Target, a SnoaL-like domain-containing protein from Actinomycetes: MSPREVFALKEQRVLRFDMAGQADLFAEDGVMEFPFAPAGTPRRLEGRAAIREVLGGAVERTRETGMRLLDHGQYTIHDTTDPEVIVVEFDAHGQAGPDGEIRTCPYIQVLRVRDGEIVLFRDYWSMETARPFWGLPTAEALSRAVTDA

Starting binder, a minibinder of 82 residues: SILLEEVEEYLEEILDDSFFELAKAVYELTELLRIFKKANPGDPEADKLIKELQELIIEFINEVFSPEASFYFFFGGFRKYR

Predicted structure:
């Protein structure tokens, strides 16, 4: 599978919250990175097993919100001079329940694919843009509610 | 006070719950503070207890909803961070 085909399959699995299936696309020694993750959190996961563990926790949290990811199909894949490497730009689209407003969250993802497996995945997002997308309250908003009581 | 101890124990008990259940718990405790305040207008002991409860809940918020805790909570639950 080409890098483009692997990305399409990864996106299919993400859209149905199949995080174990997403992890299975990685080489056994594959690496996932989060360059903009907050300080004090892991910015690099080494190995399929570590990646599966971290991604597996997200499923339960998102099911409890009623959030679903929508396939609005708009992403841009940039080939590079290295045939193993692509850069993808896209906005994730999500909706909390059938009557909820559609939210978006921008991502850049850099993938290196070798022998049909992901050997490096750099997942560029920031908590500032991701938090409102996933409906996560801030410490500031919660503290204001408590103080105003 | 016995109420302060009960709230502290409750907050420790729910640490395994989802990020959204923890946020819901904070809003529910906030509403209980409002009800308690309305039931005890001008009572200096009630006002003192309310302030102590607010400080306890804010400390919990800062522990659970920090940016680093939010990353782990989103992907792996709060207990992994603790």
């Amino acid at each position: 599978m080409s890098p483009r085909e692997v990305f399409a399959l990864k996106e299919q699995r993400v859209l149905r919250f199949d995080m174990a299936g997403q992890a299975d696309l990685f080489a056994e020694d594959g690496v996932m990175e989060f360059p903009f993750a907050p300080a004090g959190t892991p910015r690099r996961l080494e190995g399929r097993a570590a990646i599966r563990e971290v991604l597996g926790g997200a499923v339960e949290r998102t099911r409890e919100t009623g959030m679903r990811l929508l396939d609005h199909g708009q992403y841009t894949i940039h080939d590079t001079t290295d045939p193993e490497v692509i850069v993808v730009e896209f906005d994730a689209h999500g909706q909390a329940g059938p009557d909820g407003e559609i939210r978006t969250c921008p991502y850049i993802q850099v993938l290196r694919v070798r022998d049909g497996e992901i050997v490096l995945f750099r997942d560029y997002w920031s908590m500032e843009t991701a938090r409102p997308f996933w409906g996560l309250p801030t410490a500031e908003a919660l503290s204001r509610a408590v103080t105003d009581a | 006070s016995i109420l302060l101890e009960e709230v502290e124990e409750y907050l420790e008990e729910i640490l395994d719950d989802s990020f959204f259940e923890l946020a819901k718990a904070v809003y529910e405790l906030t509403e209980l503070l409002r009800i308690f305040k309305k039931a005890n207008p001008g009572d200096p002991e009630a006002d003192k207890l309310i302030k102590e409860l607010q400080e306890l809940i804010i400390e919990f918020i800062n522990e659970v909803f920090s940016p680093e805790a939010s990353f782990y909570f989103f992907f792996g639950g709060f207990r992994k961070y603790r």

Every structure and every effect on binding described here was computed, not measured at the bench.

## Step 1: Phe71Trp

Carrying Phe71Trp, the binder was predicted to be no different from the parent sequence, here the starting design. Phe71 sat on the binder's helix 4, against the target's Phe34, Ala37, Thr41, Pro42 and Trp125. Trp71 kept only Thr41 and Pro42, and the binder's Phe65 also lost its contact with Pro137. The larger ring is still aromatic and nonpolar, which may be why the narrower contact cost nothing visible. The parent sequence stayed as it was.

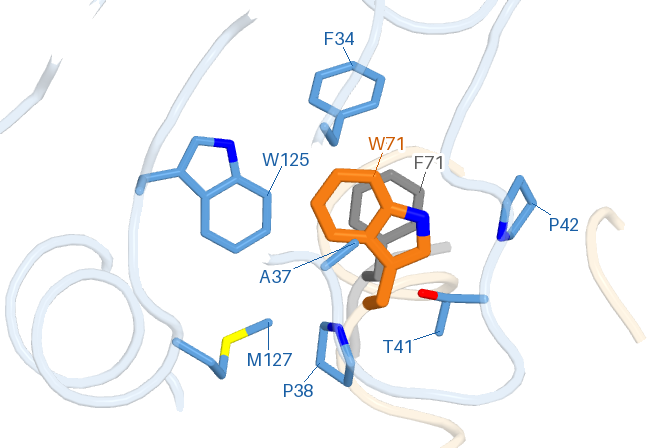
Phe71Trp in close-up, with the old side chain gray, the new one orange and the target's residues, including Phe34, Thr41, Pro42 and Trp125, blue. Here and below, any dashes link polar atoms that lie close in one sampled model; some don't hold up in repeat predictions, and the text doesn't count them.

## Step 2: Tyr72Phe

Tyr72Phe was predicted to leave complex formation largely unaffected. Next along helix 4, Tyr72 lay against the target's Thr41 and Pro42. The swap removes a single hydroxyl group, and that hydroxyl made no hydrogen bond to the target in the parent model, which probably explains the small effect. The model of the variant was too uncertain to show where Phe72 settled. Tyr72 was kept.

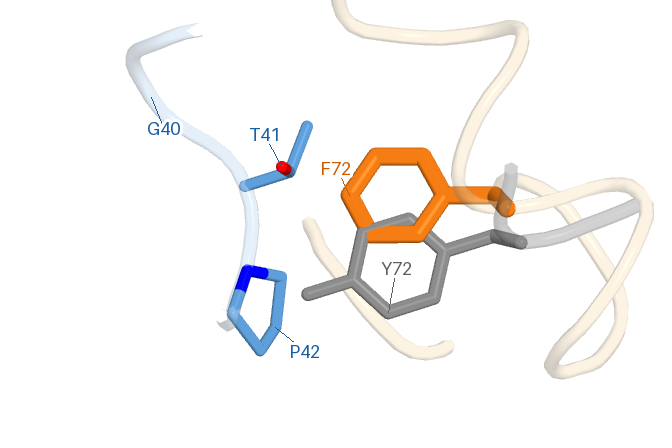
Tyr72Phe beside the target's Gly40, Thr41 and Pro42.

## Step 3: Phe20Trp

Phe20Trp vs. the parent sequence: predicted to be equivalent. Phe20, on helix 2, touched the target's Thr65 and Gly135. Trp20 held both and reached Arg61 and Leu136 as well, while the binder's Phe75 picked up the target's Phe34. The extra contacts brought no predicted gain, and the model does not show why. The starting design remained the parent.

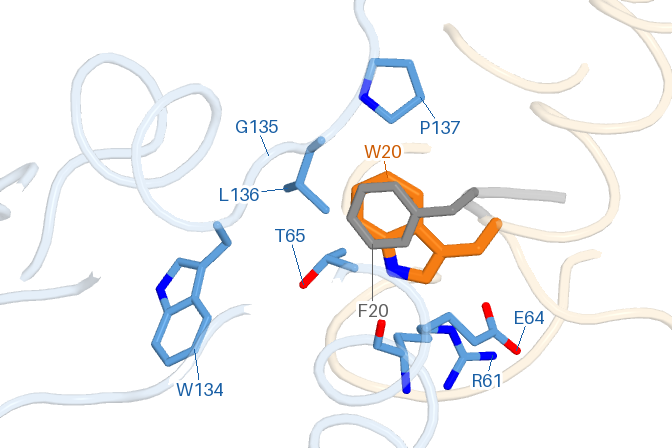
Phe20Trp near the target's Arg61, Thr65, Gly135 and Leu136.

## Step 4: Phe74Leu

The affinity conferred by Phe74Leu was predicted to far exceed that of the parent sequence. Phe74, on helix 4, had met only the target's Trp134. Leu74 kept that contact and added Trp125, Met127 and Leu136, and its backbone now hydrogen-bonded to Arg61. Elsewhere, the binder's Glu68 reached Thr41, Phe75 reached Phe34, and Lys80 formed a salt bridge with Glu53. A smaller nonpolar side chain probably suited this largely nonpolar pocket better than a bulky ring. Leu74 was carried forward into the new parent sequence.

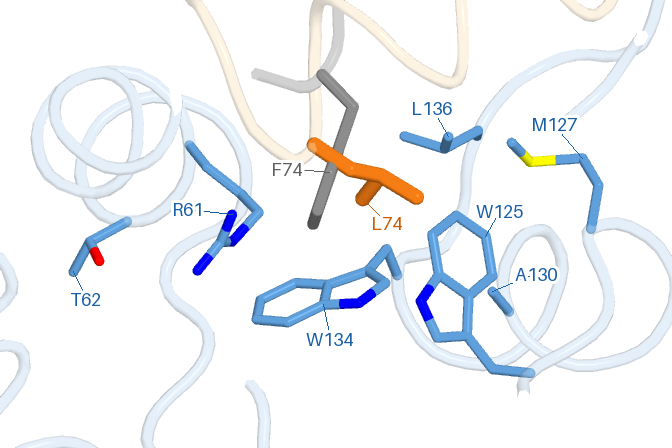
Phe74Leu among the target's Arg61, Trp125, Met127, Trp134 and Leu136.

## Step 5: Leu74Gln

With Leu74Gln, the predicted affinity of the binder for the target fell sharply. Gln74 held on to Trp134 but lost Trp125, Met127, Leu136 and the backbone hydrogen bond to Arg61. The binder's Tyr27 and Phe71 each lost a contact too, with Ala145 and Pro38 respectively. Gln is close to Leu in size but polar, so the likely problem was an amide placed among nonpolar side chains. Leu74 stayed.

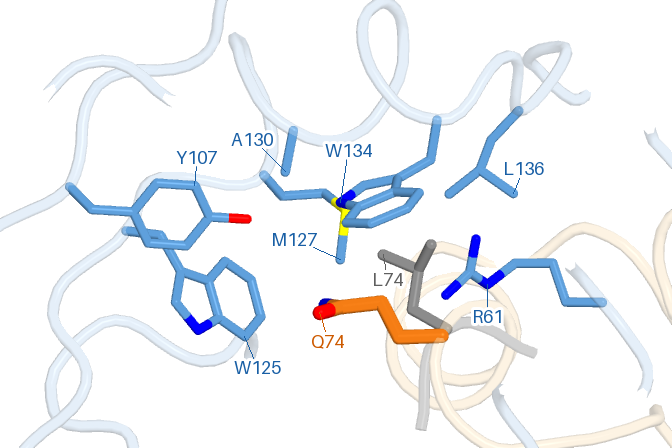
Leu74Gln among the target's Trp125, Met127, Trp134 and Leu136.

## Step 6: Phe71Val

Carrying Phe71Val, the binder was predicted to be much weaker than the parent sequence. In this parent, Phe71 touched the target's Phe34, Ala37, Pro38, Thr41, Trp125 and Met127. Val71 gave up Phe34 and Ala37. Nearby, the binder's Ser18 lost its hydrogen bond to Glu64, Glu68 lost Thr41 and Ser70 lost Met127, while Phe75 gained Pro42. Val is nonpolar but small and not aromatic, so it probably left this broad surface underfilled. Phe71 was retained.

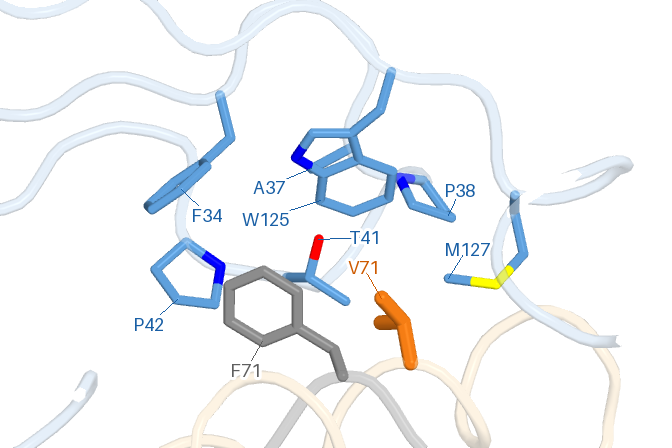
Phe71Val facing the target's Phe34, Ala37, Pro38, Thr41, Trp125 and Met127.

## Step 7: Phe71Glu

Phe71Glu was predicted to strongly disfavor complex formation. It put a negative charge where Phe71 had rested on the same six target residues, from Phe34 to Met127. The modelled complex was too unreliable to assign any contacts to Glu71. A charged side chain has little to gain beside Phe34, Pro38 and Trp125, and that is the probable reason for the loss. The parent sequence did not change.

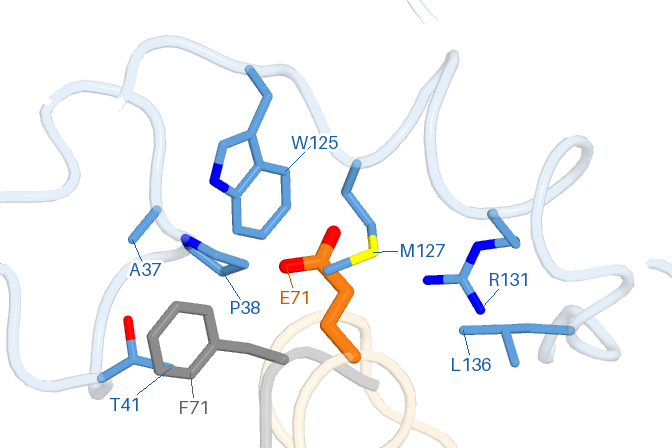
Phe71Glu laid onto the earlier design's pose, near the target's Ala37, Pro38, Thr41, Trp125 and Met127.

## Step 8: Glu68Phe

Glu68Phe vs. the parent sequence: predicted to be far weaker. Glu68 opens the stretch of helix 4 that faces the target, and its one contact was with Thr41. With Phe68 the model gave no dependable placement, so nothing can be read from the new contacts. One possible reason is that a large nonpolar ring was poorly accommodated at a position that had made only light contact. Glu68 was kept.

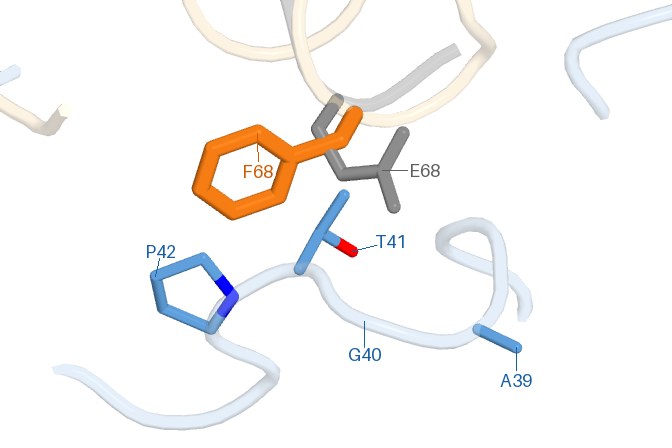
Glu68Phe by the target's Ala39, Gly40, Thr41 and Pro42.

## Step 9: Ile61Val + Phe65Glu

The affinity conferred by Ile61Val + Phe65Glu was predicted to trail far behind that of the parent sequence. Both positions lie on helix 3. Ile61 covered the target's Ala139 and Leu142, and Phe65 covered those two plus Pro137. Neither replacement had a trustworthy position in the model. Placing a charge against this nonpolar patch is the more drastic change on chemical grounds, but the two swaps were made together and their effects cannot be separated. Neither was adopted.

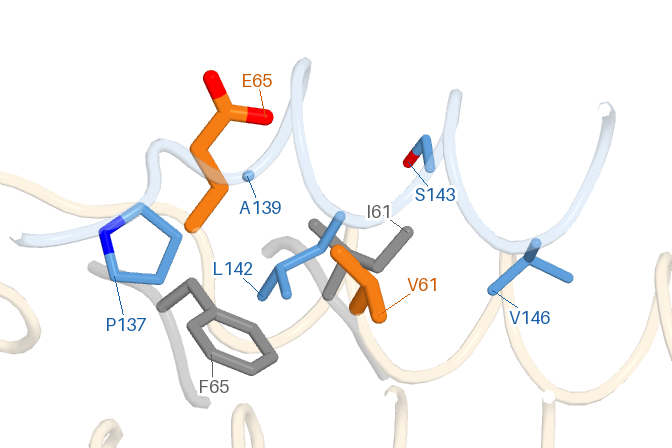
Ile61Val and Phe65Glu against the target's Pro137, Ala139 and Leu142.

## Step 10: Phe20Gln

With Phe20Gln, the predicted affinity of the binder for the target fell, plainly though not drastically. In this parent, Phe20 touched the target's Glu64, Thr65, Leu136 and Pro137, and its backbone hydrogen-bonded to Glu64. Gln20 kept only Thr65. The loss of contact runs in the same direction as the result, but it does not by itself establish the cause. Phe20 stayed.

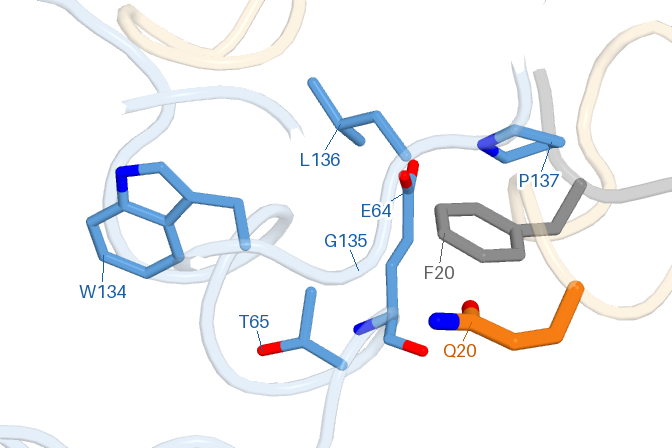
Phe20Gln near the target's Glu64, Thr65, Leu136 and Pro137.

## Step 11: Ser70Lys

Carrying Ser70Lys, the binder was predicted to be much weaker than the parent sequence. Ser70, on helix 4, lay against the target's Met127 and hydrogen-bonded to Arg131. No reliable arrangement emerged for Lys70. Lys is long and positively charged, so repulsion from Arg131 is a likely contributor, along with the loss of a small hydrogen-bonding side chain. Ser70 was retained.

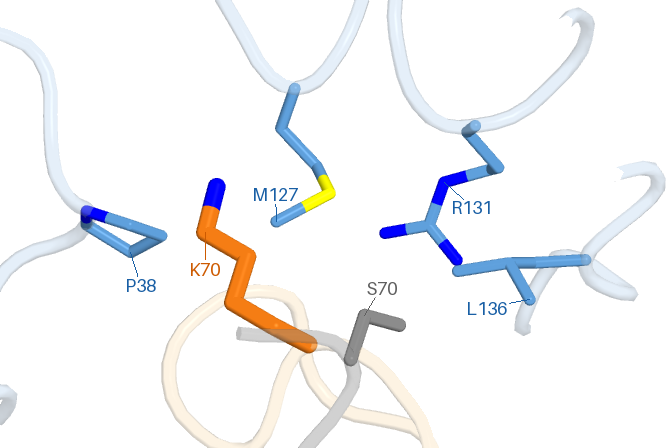
Ser70Lys laid onto the earlier design's pose, near the target's Met127 and Arg131.

## Step 12: Phe75Val

Phe75Val was predicted to favor complex formation, by a plain margin. Near the end of helix 4, Phe75 touched the target's Phe34, Val54 and Trp125, and Val75 touched the same three. Around it, the binder's Tyr72 gained Val54 and the backbone of Phe73 gained a hydrogen bond to Arg61. Ser18 exchanged its hydrogen bond to Glu64 for simple packing, Ala23 lost Pro137 and Ser70 lost Met127. With gains and losses this mixed, the contacts do not explain the improvement. Val75 joined Leu74 in the new parent sequence.

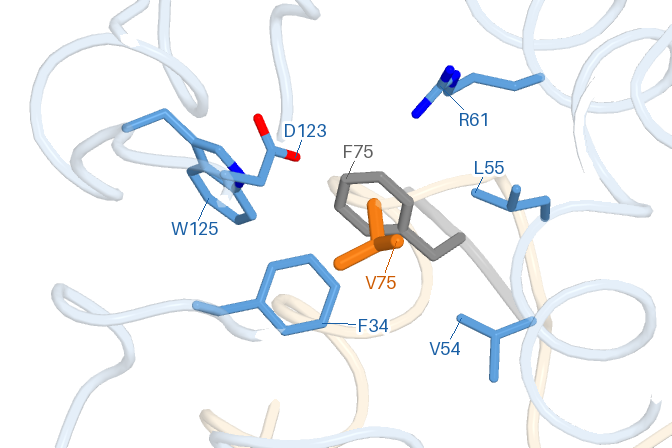
Phe75Val between the target's Phe34, Val54 and Trp125.

## Step 13: Phe20Val

Phe20Val vs. the parent sequence: predicted to be stronger, again plainly. Phe20 had spread over the target's Glu64, Thr65, Gly135, Leu136 and Pro137, whereas Val20 kept only Glu64 and Thr65. Gln20 had also given up Leu136 and Pro137, with the opposite result, so contact count is a poor guide here and the cause remains open. Val20 was carried forward.

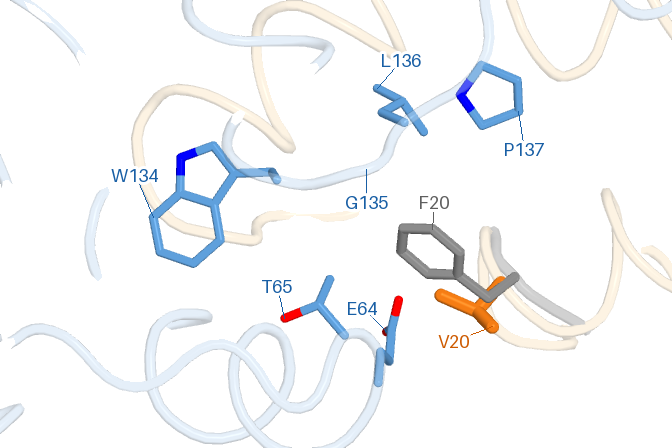
Phe20Val near the target's Glu64, Thr65, Gly135, Leu136 and Pro137.

## Step 14: Glu68Lys + Phe71Trp

The affinity conferred by Glu68Lys + Phe71Trp was predicted to exceed that of the parent sequence by a plain margin. Glu68 had made only marginal contact with the target's Gly40, Thr41 and Pro42, and Lys68 settled against Thr41. Trp71 kept all of Phe71's contacts (Phe34, Ala37, Thr41, Pro42 and Trp125) and added Pro38 and Met127. The broader aromatic surface may have helped, but Phe71Trp alone had made no difference in the starting design, and Glu68Lys was never tried alone. The credit belongs to the pair, and both swaps were carried forward.

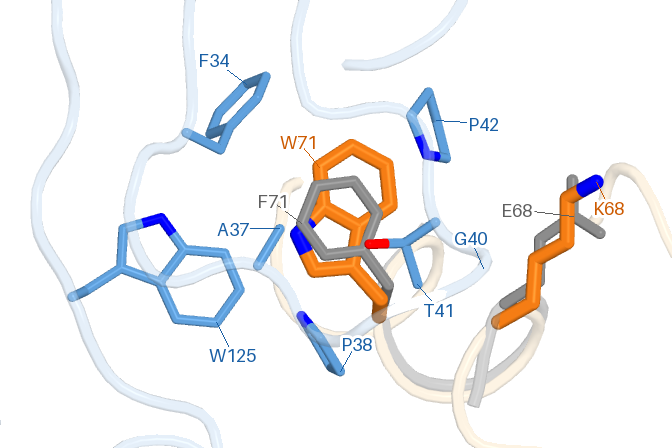
Glu68Lys and Phe71Trp by the target's Phe34, Ala37, Pro38, Thr41, Pro42 and Trp125.

## Step 15: Val20His + Arg79Lys

With Val20His + Arg79Lys, the predicted affinity of the binder for the target stayed about where it was. His20 still lay against Glu64 and added a backbone hydrogen bond to it. Arg79, in the loop after helix 4, had formed a salt bridge with the same Glu64, and Lys79 made no lasting contact. A gain and a loss may have offset each other, though the paired test cannot show that. Val20 and Arg79 stayed.

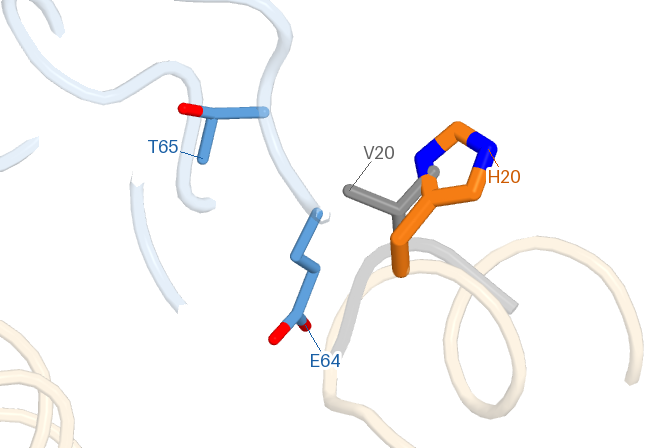
Val20His beside the target's Glu64 and Thr65.

## Step 16: Gly76Leu

Carrying Gly76Leu, the binder was predicted to be much weaker than the parent sequence. Gly76, in the loop just after helix 4, paired backbone to backbone with the target's Gly57 and Ala58. Leu76 lost that pairing and lay against Val54 instead. Gly has no side chain, so the added bulk probably kept the two backbones from meeting. Gly76 was kept.

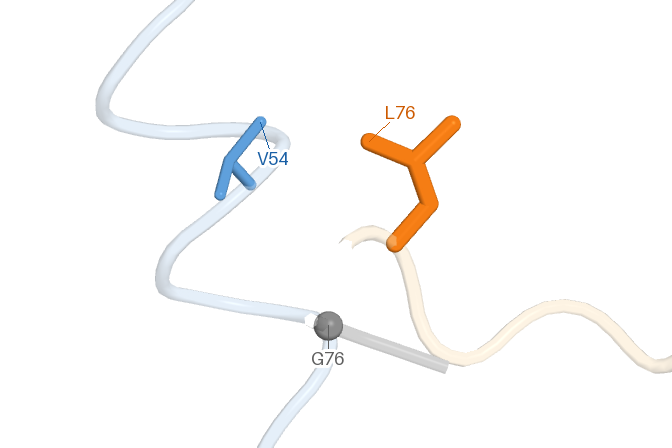
Gly76Leu near the target's Val54, with the old binder laid onto the new pose.

The best design overall was therefore the parent from step 14, which carries Phe20Val, Glu68Lys, Phe71Trp, Phe74Leu and Phe75Val and is predicted to bind far more strongly than the start: SILLEEVEEYLEEILDDSFVELAKAVYELTELLRIFKKANPGDPEADKLIKELQELIIEFINEVFSPKASWYFLVGGFRKYR

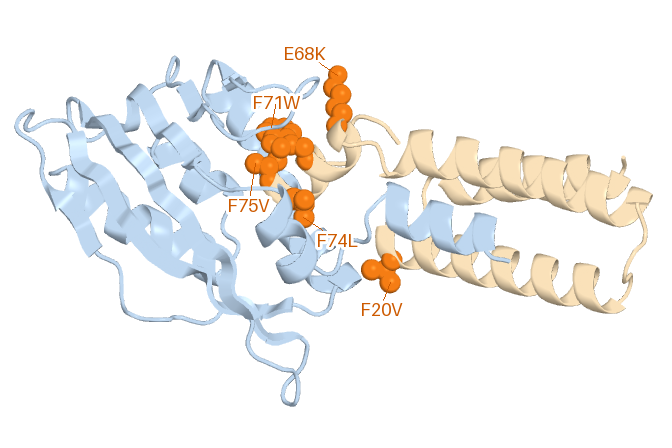
The whole final complex, with the target pale blue, the binder pale orange and the side chains that differ from the start shown as orange spheres.

## What this target wants from a binder

The predictions favor a binder whose helix 4 carries the center of the interface. Position 71 needs a large aromatic side chain against the target's Phe34, Pro38, Thr41 and Trp125: Phe and Trp both served, while Val and Glu were heavily penalized. Position 74 wants Leu, nonpolar and compact, among Trp125, Met127, Trp134 and Leu136; Phe was much poorer there, and Gln poorer than Leu by a wide margin. Position 75 favored Val over Phe.

Small residues matter as well. Ser70 should stay small and uncharged beside Arg131, and Gly76 should stay bare so that its backbone can pair with Gly57 and Ala58. At position 68, avoid Phe; Lys is acceptable alongside Trp71, though its own contribution is unknown.

On helix 3, keep Ile61 and Phe65 against Ala139 and Leu142, since changing both together was costly, and be wary of charge there. Position 20, on helix 2, is more forgiving: Val was preferred to Phe, Trp matched Phe, and His matched Val when paired with Arg79Lys, but Gln was worse than Phe. No simple rule of size or polarity covers that set.

Phe19, Val26, Tyr27, Gln54, Ile57 and Ile58 also touch the target in the final model. They were never varied, so their importance is assumed, not tested.